The binder covered a largely helical face of barstar, the inhibitor of the ribonuclease barnase. This surface was rich in aspartate and glutamate, with aromatic side chains set among them and a basic residue toward either end.

The target, barstar from Eubacteriales: MHRKLIEKNYIYICKYFEWEEKIKEEIINNSNDVLVVEIECENCKDKQSLMVEIANKLNFPSYFSYNWDSLDECLNDLEWIEFSSLIIVLRDTEYLLANEIYNLGYFYDIISDSLIEWNEGRNCNDYKTLSKIYCVLSTVENLNLLEKELKKCDIQKYI

The starting design, a 63-residue minibinder: FEELLRSMSVEELEELRDAYRAMIKAQDAEMDANPGKNTKAKAEYLLRLWRRRMLIKKELRGR

Computed backbone of the complex, before any changes:
């Protein structure tokens, strides 16, 4: 419940019901320029299905090639979406890449790098001069397992 | 590796960054074409390539 933005990662963790019942409303009521996009991790059990879900929810353009390189490129571009603050919510991360767990660290590293690049201004341009992106990683039941998996990644030195 | 990067010119770093992107792309494609064999080791290699590319990008940013 008591989750803070980690200064360099811009990642929040919580149970999904906390996001749905409290946090989402608090953020939306206190800011009028927030876009929320929810990724259904139940649909993301392998690499290809993850690519499809993300592309659909973030409206990736037709040049998206459904691979890690193209994911990195599109996450750092986002010119087809208008936002000043974007929150990407991963719903029920227990399912995320559950059939290919060996890819989980790579995916989290891609996400974390993109969050840092956006929030430090390196992805901004004349049209998105102050854009910020945040990520909410949510669980059905076991937040401690999520924290354990994040500690295996380079990024959780800040969690 | 990081000591090597510090000795390189901006042009050399840009070429190395692009070479690592190409290696990452090729490894990703190879894993897609050949599922089920040495997958964990291949994924660890892919992650190592990615992290090296990030170090190159960090060096370029500091120039």
């Amino acid at each position: 419940m008591h989750r803070k933005l980690i200064e360099k990662n811009y990642i929040y963790i919580c149970k999904y019901f906390e996001w749905e019942e409290k946090i989402k409303e608090e953020i939306i009521n206190n800011s009028n320029d927030v876009l929320v996009v929810e990724i259904e991790c139940e649909n993301c059990k392998d690499k290809q299905s993850l690519m499809v879900e993300i592309a659909n929810k973030l409206n990736f353009p037709s040049y998206f090639s459904y691979n890690w390189d193209s994911l990195d490129e599109c996450l750092n571009d986002l010119e087809w979406i208008e936002f000043s603050s974007l929150i990407i919510v991963l719903r029920d991360t227990e399912y995320l890449l559950a059939n290919e767990i060996y890819n989980l660290g790579y995916f989290y590293d891609i996400i974390s790098d993109s969050l840092i690049e956006w929030n430090e201004g390196r992805n901004c341009n004349d049209y998105k001069t102050l854009s910020k992106i945040y990520c909410v990683l949510s669980t059905v039941e076991n937040l401690n397992l999520l924290e354990k998996e994040l500690k295996k990644c380079d990024i959780q030195k800040y969690i | 590796f990081e000591e090597l990067l510090r000795s390189m010119s901006v042009e050399e770093l840009e070429e190395l960054r692009d070479a690592y992107r190409a290696m990452i792309k090729a490894q990703d494609a190879e894993m897609d074409a050949n599922p089920g064999k040495n997958t964990k080791a291949k994924a660890e290699y892919l992650l190592r390539l990615w992290r090296r590319r990030m170090l190159i990008k960090k060096e370029l940013r500091g120039r």

The binder met this face mainly with its second and third helices. Helix 2 lay against the target's K47, W68, D69 and E73, while helix 3 ran past the target's Y102 and Y106 toward D113 and E117. Every structure and every effect on binding described here came from a computed prediction, and none was measured. In each round, swaps were made in the incumbent, the best design up to that point, and the variant was compared with it.

The first round combined D32->W and T39->V, and predicted binding was reduced. The binder's D32 had formed a salt bridge with the target's K47, and its loop residue T39 had rested on the target's Y102. No reliable placement emerged for the variant. Tryptophan cannot supply the charge for that bridge, a plausible cost, though the valine may have contributed too.

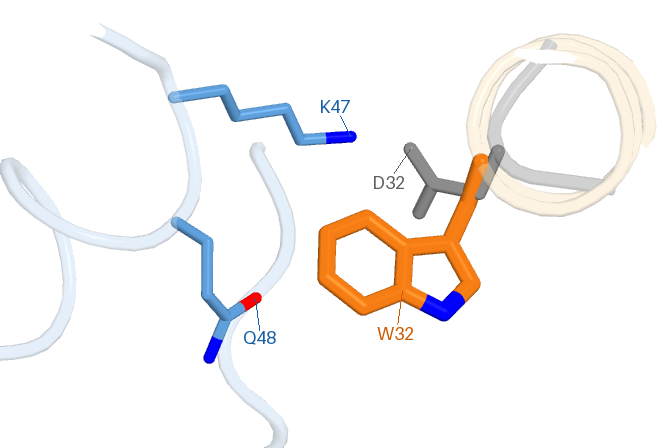
The D32->W swap near target K47 and Q48, with the variant laid onto the earlier design's pose and, as in all close-ups, the old side chain gray, the new one orange and target residues blue. Each close-up shows one of several predicted models, with close polar atoms joined by dashes; the description keeps to bonds found in a majority of the models.

With R21->Q, D32->N and T39->S, the second variant underperformed in silico. The binder's R21 had paired with the target's D69 and E73, so these swaps neutralized charged partners at both ends of helix 2 while also trimming the loop contact. Amides can form hydrogen bonds but not salt bridges, which may explain why the model could not settle on a complex. The starting design stayed the incumbent.

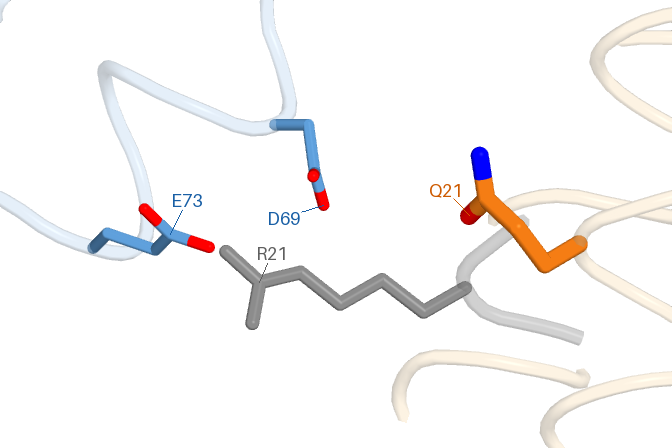
The R21->Q swap beside target D69 and E73.

Round three made the single swap L47->K, which left the binder far less likely to bind, by the model. The leucine had packed against the target's Y106, and with lysine the binding mode became uncertain. A positive charge might seem suited to an acidic target, but this spot probably needed a broader nonpolar surface against the ring.

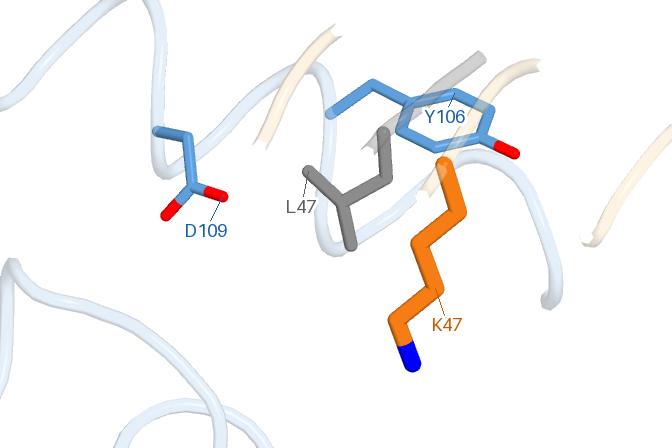
The L47->K swap beside target Y106 and D109.

K25->R, L46->Y and W50->A came together in round four, and the modelled interface deteriorated sharply. The binder's K25 had leaned on the target's D69 and its L46 on Y106, while W50 had spread across the target's D72, Y106, D109, I110 and D113. Stripping that tryptophan to a methyl group could have left a hollow, but with three swaps and no trustworthy structure, the cause remained open.

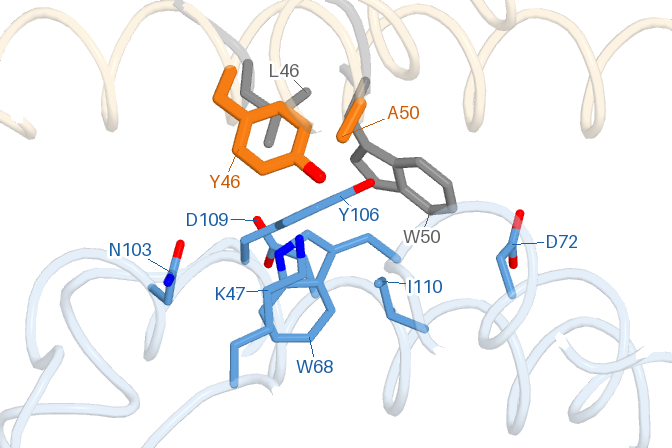
The W50->A and L46->Y swaps, with target residues including W68, D72, Y106, D109 and I110.

Round five tried L47->Y, and predicted binding improved. Like the leucine, the tyrosine packed on the target's Y106, but it also reached G105 and D109, hydrogen-bonding to the backbone of the first and to the second. Unlike lysine, it offered a broad ring as well as a polar tip, which probably suited this border between aromatic and acidic surface. Elsewhere the binder's D28 and D32 gained contacts with the target's N67, while salt bridges from binder R21 to target E73 and binder R53 to target D72 lapsed. This variant became the incumbent.

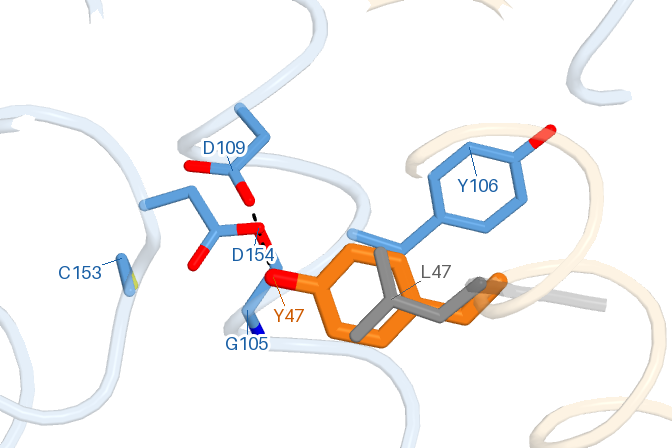
The L47->Y swap among target G105, Y106, D109, C153 and D154.

In round six, I24->R underperformed the new incumbent in silico. The isoleucine had only grazed the target's D69 and Y106, whereas the arginine packed on Y106 and hydrogen-bonded to it. The binder shifted, however, gaining salt bridges from helix 3 while its D28 and D32 lost their hold on the target's N67. The longer side chain seemed to win its contact at the expense of the overall fit.

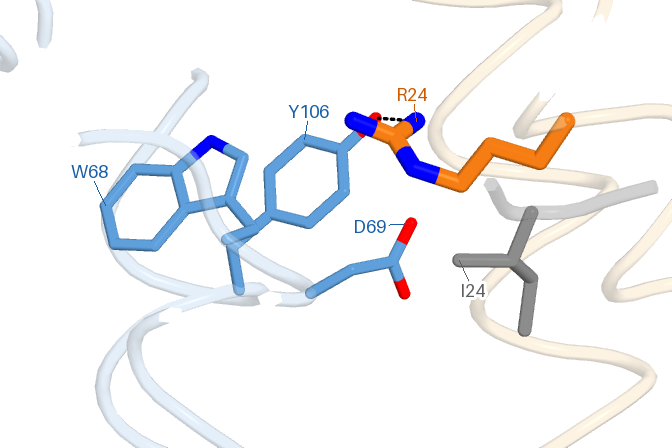
The I24->R swap near target W68, D69 and Y106.

L46->M, in round seven, reduced predicted binding. The binder's leucine had sat against the target's W68 and Y106, and the methionine variant could not be placed with confidence. Both side chains are hydrophobic and similar in size, and the contacts offered no clear explanation.

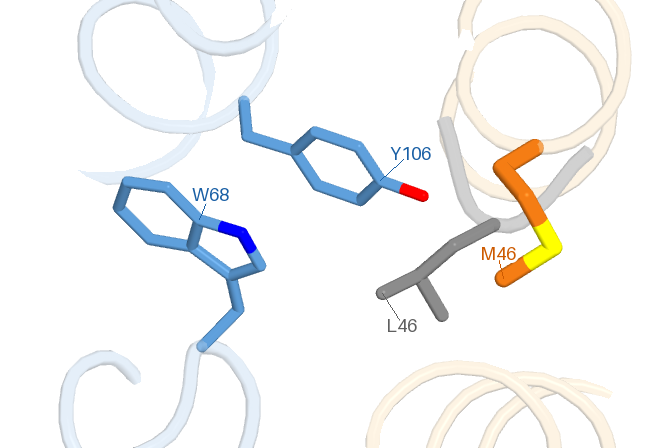
The L46->M swap beside target W68 and Y106.

The eighth round brought K40->A, R51->N and R61->M, and predicted binding fell steeply. The binder's K40 had packed on the target's Y102, R51 had brushed D154, and R61 had bridged to D113 and E117 despite lying close to the target's like-charged R122. No dependable complex was found. Removing three positive charges opposite an acidic surface was a likely cause, although no one swap could be singled out.

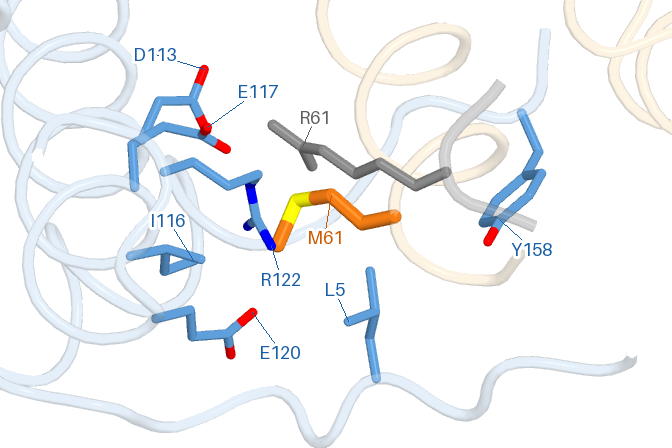
The R61->M swap near target D113, E117, E120 and R122.

After R53->E in round nine, the design was much less likely to bind, by the model. The binder's arginine had made only glancing contact with the target's D72, yet the variant had no well-defined position on barstar. Glutamate presumably brought repulsion from the nearby carboxylates: a residue can matter through its charge even when it touches little.

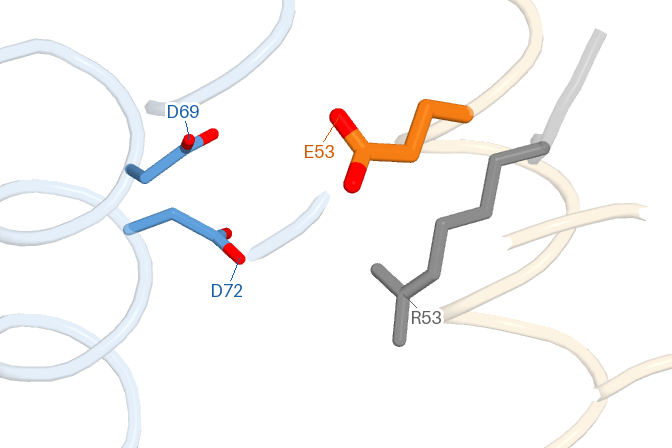
The R53->E swap facing target D69 and D72.

Round ten paired R51->K with M54->F, and the modelled interface improved. Where the binder's arginine had scarcely met the target's D154, the lysine formed a salt bridge. The phenylalanine kept the methionine's packing on the target's D113 and extended it to Y158, and the binder's R21 recovered its bridge to E73. Either the better-placed charge or the broad, rigid ring could have accounted for the gain, and both passed into the new incumbent.

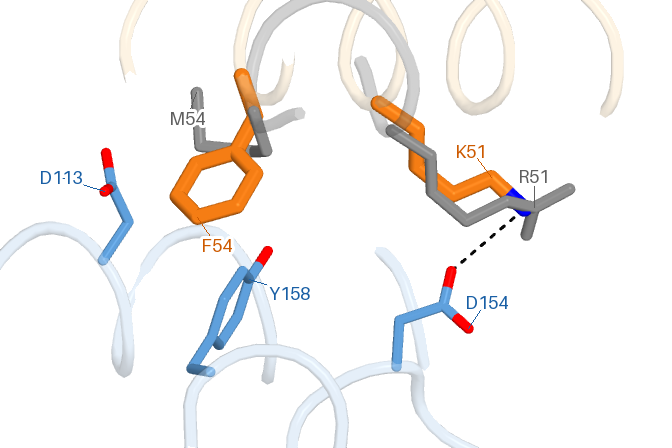
The M54->F and R51->K swaps with target D113, D154 and Y158.

I24->R, together with K58->A, greatly reduced predicted binding in round eleven. The binder's I24 had packed on the target's D69, and the arginine instead formed a salt bridge with D72; position 58 had no steady contact in either form. As the binder shifted, its L46 left the target's W68 and Y106, and its Y47 lost the hydrogen bond to G105. The new ion pairing apparently could not repay that disturbance.

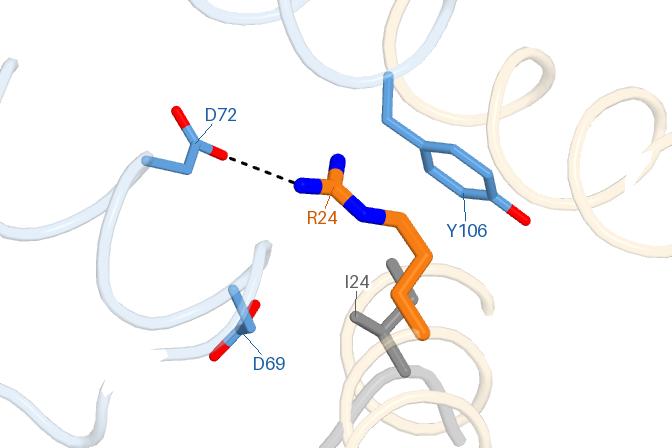
The I24->R swap near target D69, D72 and Y106.

The twelfth variant carried W50->I, K57->R and K58->A, and it outperformed the incumbent in silico by a wide margin. The isoleucine kept only the packing on the target's Y106, giving up the tryptophan's hydrogen bond to D72 and its contacts with D109, I110 and D113. The binder's R57 bridged to both D72 and D113, where lysine had reached only D113, and A58 just skimmed the target's E117.

The binder also resettled, with its F54 now over the target's D109, I110 and D113, and its D28 against K47 and W68, although binder K40 left target Y102. A smaller hydrophobe at position 50 may have allowed a better seating, secured by the arginine's wider reach, but the swaps were not separated. All three were carried forward.

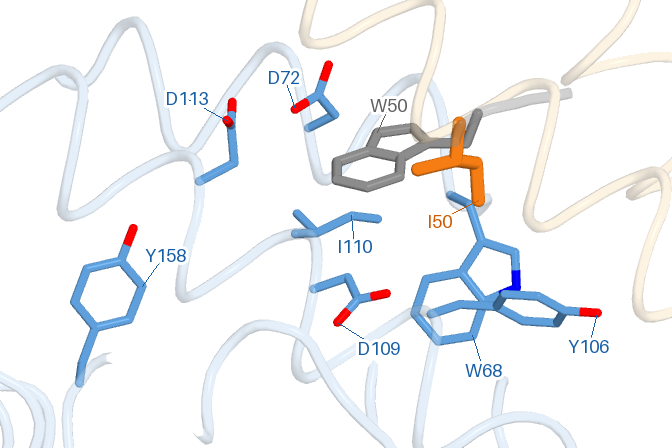
The W50->I swap among target W68, D72, Y106, D109, I110 and D113.

Round thirteen applied I24->R alone to this incumbent, and the modelled interface deteriorated badly. The isoleucine's packing on the target's D69 gave way to a complex the model could not resolve. Arginine here had now accompanied a shifted or uncertain placement in three backgrounds, suggesting that it did not fit, however attractive the neighbouring acids.

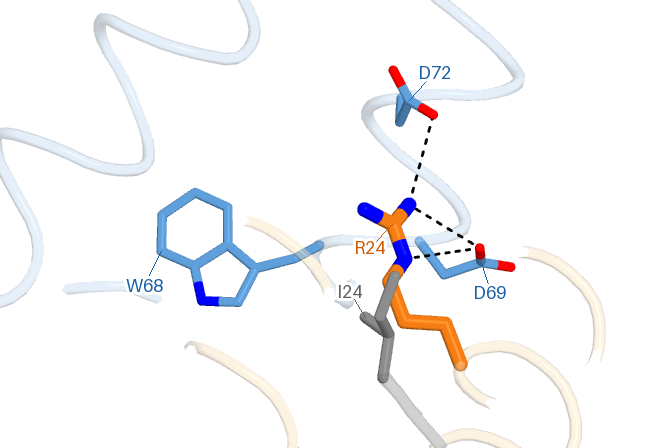
The I24->R swap beside target W68, D69 and D72.

Combining I24->R with A43->G in round fourteen made binding far less likely, by the model. The binder's I24 had rested on the target's D69, and the backbone of A43 had hydrogen-bonded to the target's Y106. Again no convincing arrangement emerged. Since the arginine alone had caused a large predicted loss, this round said little about the glycine.

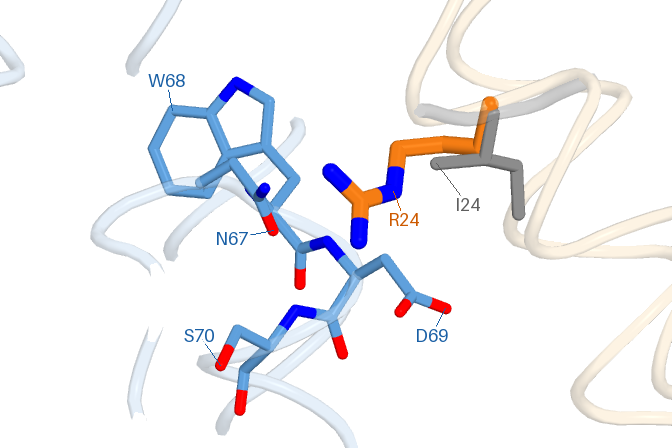
The I24->R swap near target N67, W68, D69 and S70, with the variant laid onto the earlier design's pose.

F54->A, the sole swap of round fifteen, cut predicted binding severely. The binder's ring had covered the target's I110 and the flanking D109 and D113, and without it the binder had no assured placement. Alanine was probably too small to cover this patch, which the binder's position 50 no longer reached.

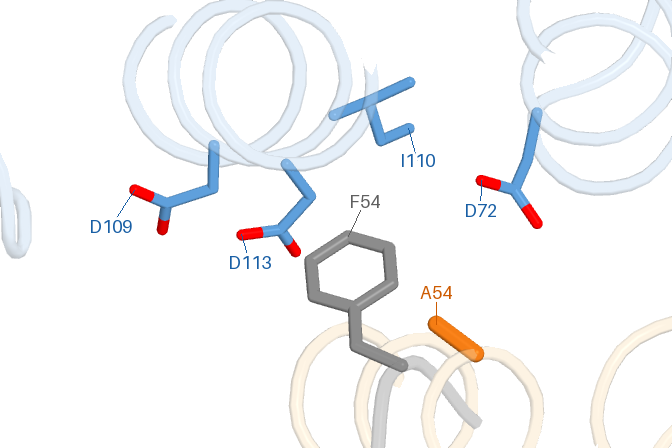
The F54->A swap facing target D72, D109, I110 and D113.

In round sixteen, A41->E and L46->M left predicted binding essentially unchanged. The binder's position 41 made no lasting contact before or after, while the methionine retained the leucine's packing on the target's Y106 and added W68. The contrast with round seven suggested that tolerance of methionine depended on the surrounding residues. The incumbent was kept.

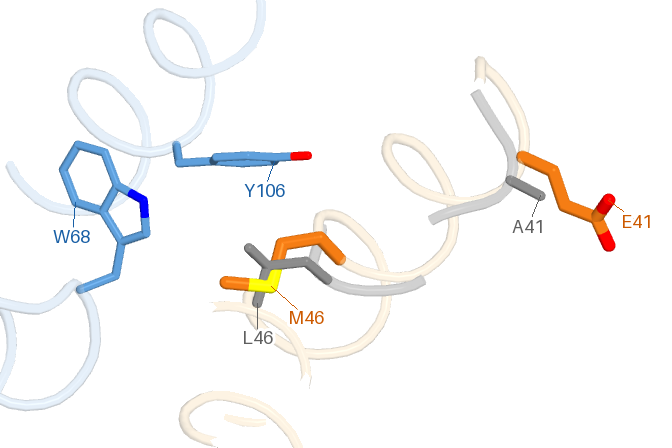
The L46->M and A41->E swaps, with target W68 and Y106.

With A43->G alone in round seventeen, the variant performed about level with the incumbent in silico. The hydrogen bond to the target's Y106 survived, as was reasonable for a bond made by the binder's backbone. The methyl group seemed dispensable, but removing it brought no advantage and the swap was not adopted.

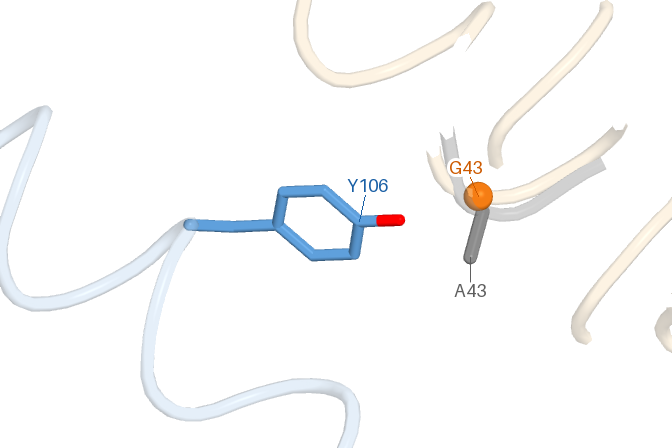
The A43->G swap beside target Y106.

The best design overall was the incumbent from round twelve, carrying L47->Y, W50->I, R51->K, M54->F, K57->R and K58->A. Its interface was modelled with confidence, and its predicted binding was far better than that of the starting design.

The final sequence: FEELLRSMSVEELEELRDAYRAMIKAQDAEMDANPGKNTKAKAEYLYRLIKRRFLIRAELRGR

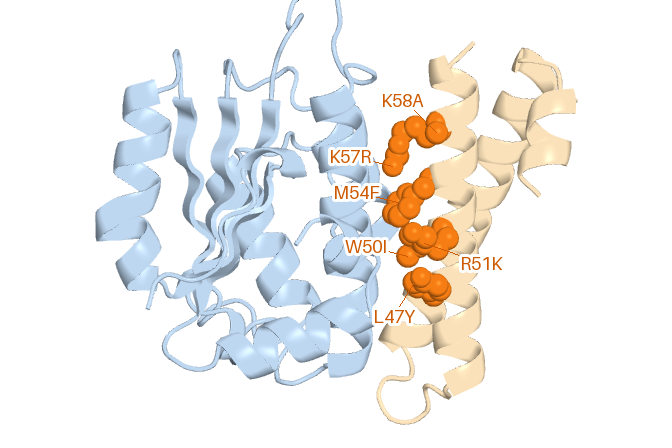
The final complex, with the target pale blue, the binder pale orange and the side chains that differ from the start as orange spheres.

The predictions favored a binder with a nonpolar centre and complementary charges around it. Binder positions 46, 47 and 50 gathered on the target's Y106, best served by leucine, tyrosine and isoleucine among the combinations tried, with a large ring at 54 covering the target's I110. Around them, the binder's R21 faced the target's D69 and E73, K51 faced D154, and R57 spanned D72 and D113, while the acidic D28 and D32 met the target's K47. Most of these choices were supported only in combination, but tyrosine at 47 and phenylalanine at 54 were also backed by single swaps.

The model disfavored glutamate at binder position 53, alanine at 54, and variants that neutralized several charged contacts at once. Nor did it reward positive charge everywhere on this acidic face: lysine at 47 and arginine at 24 were both to be avoided, the latter in favor of a compact isoleucine.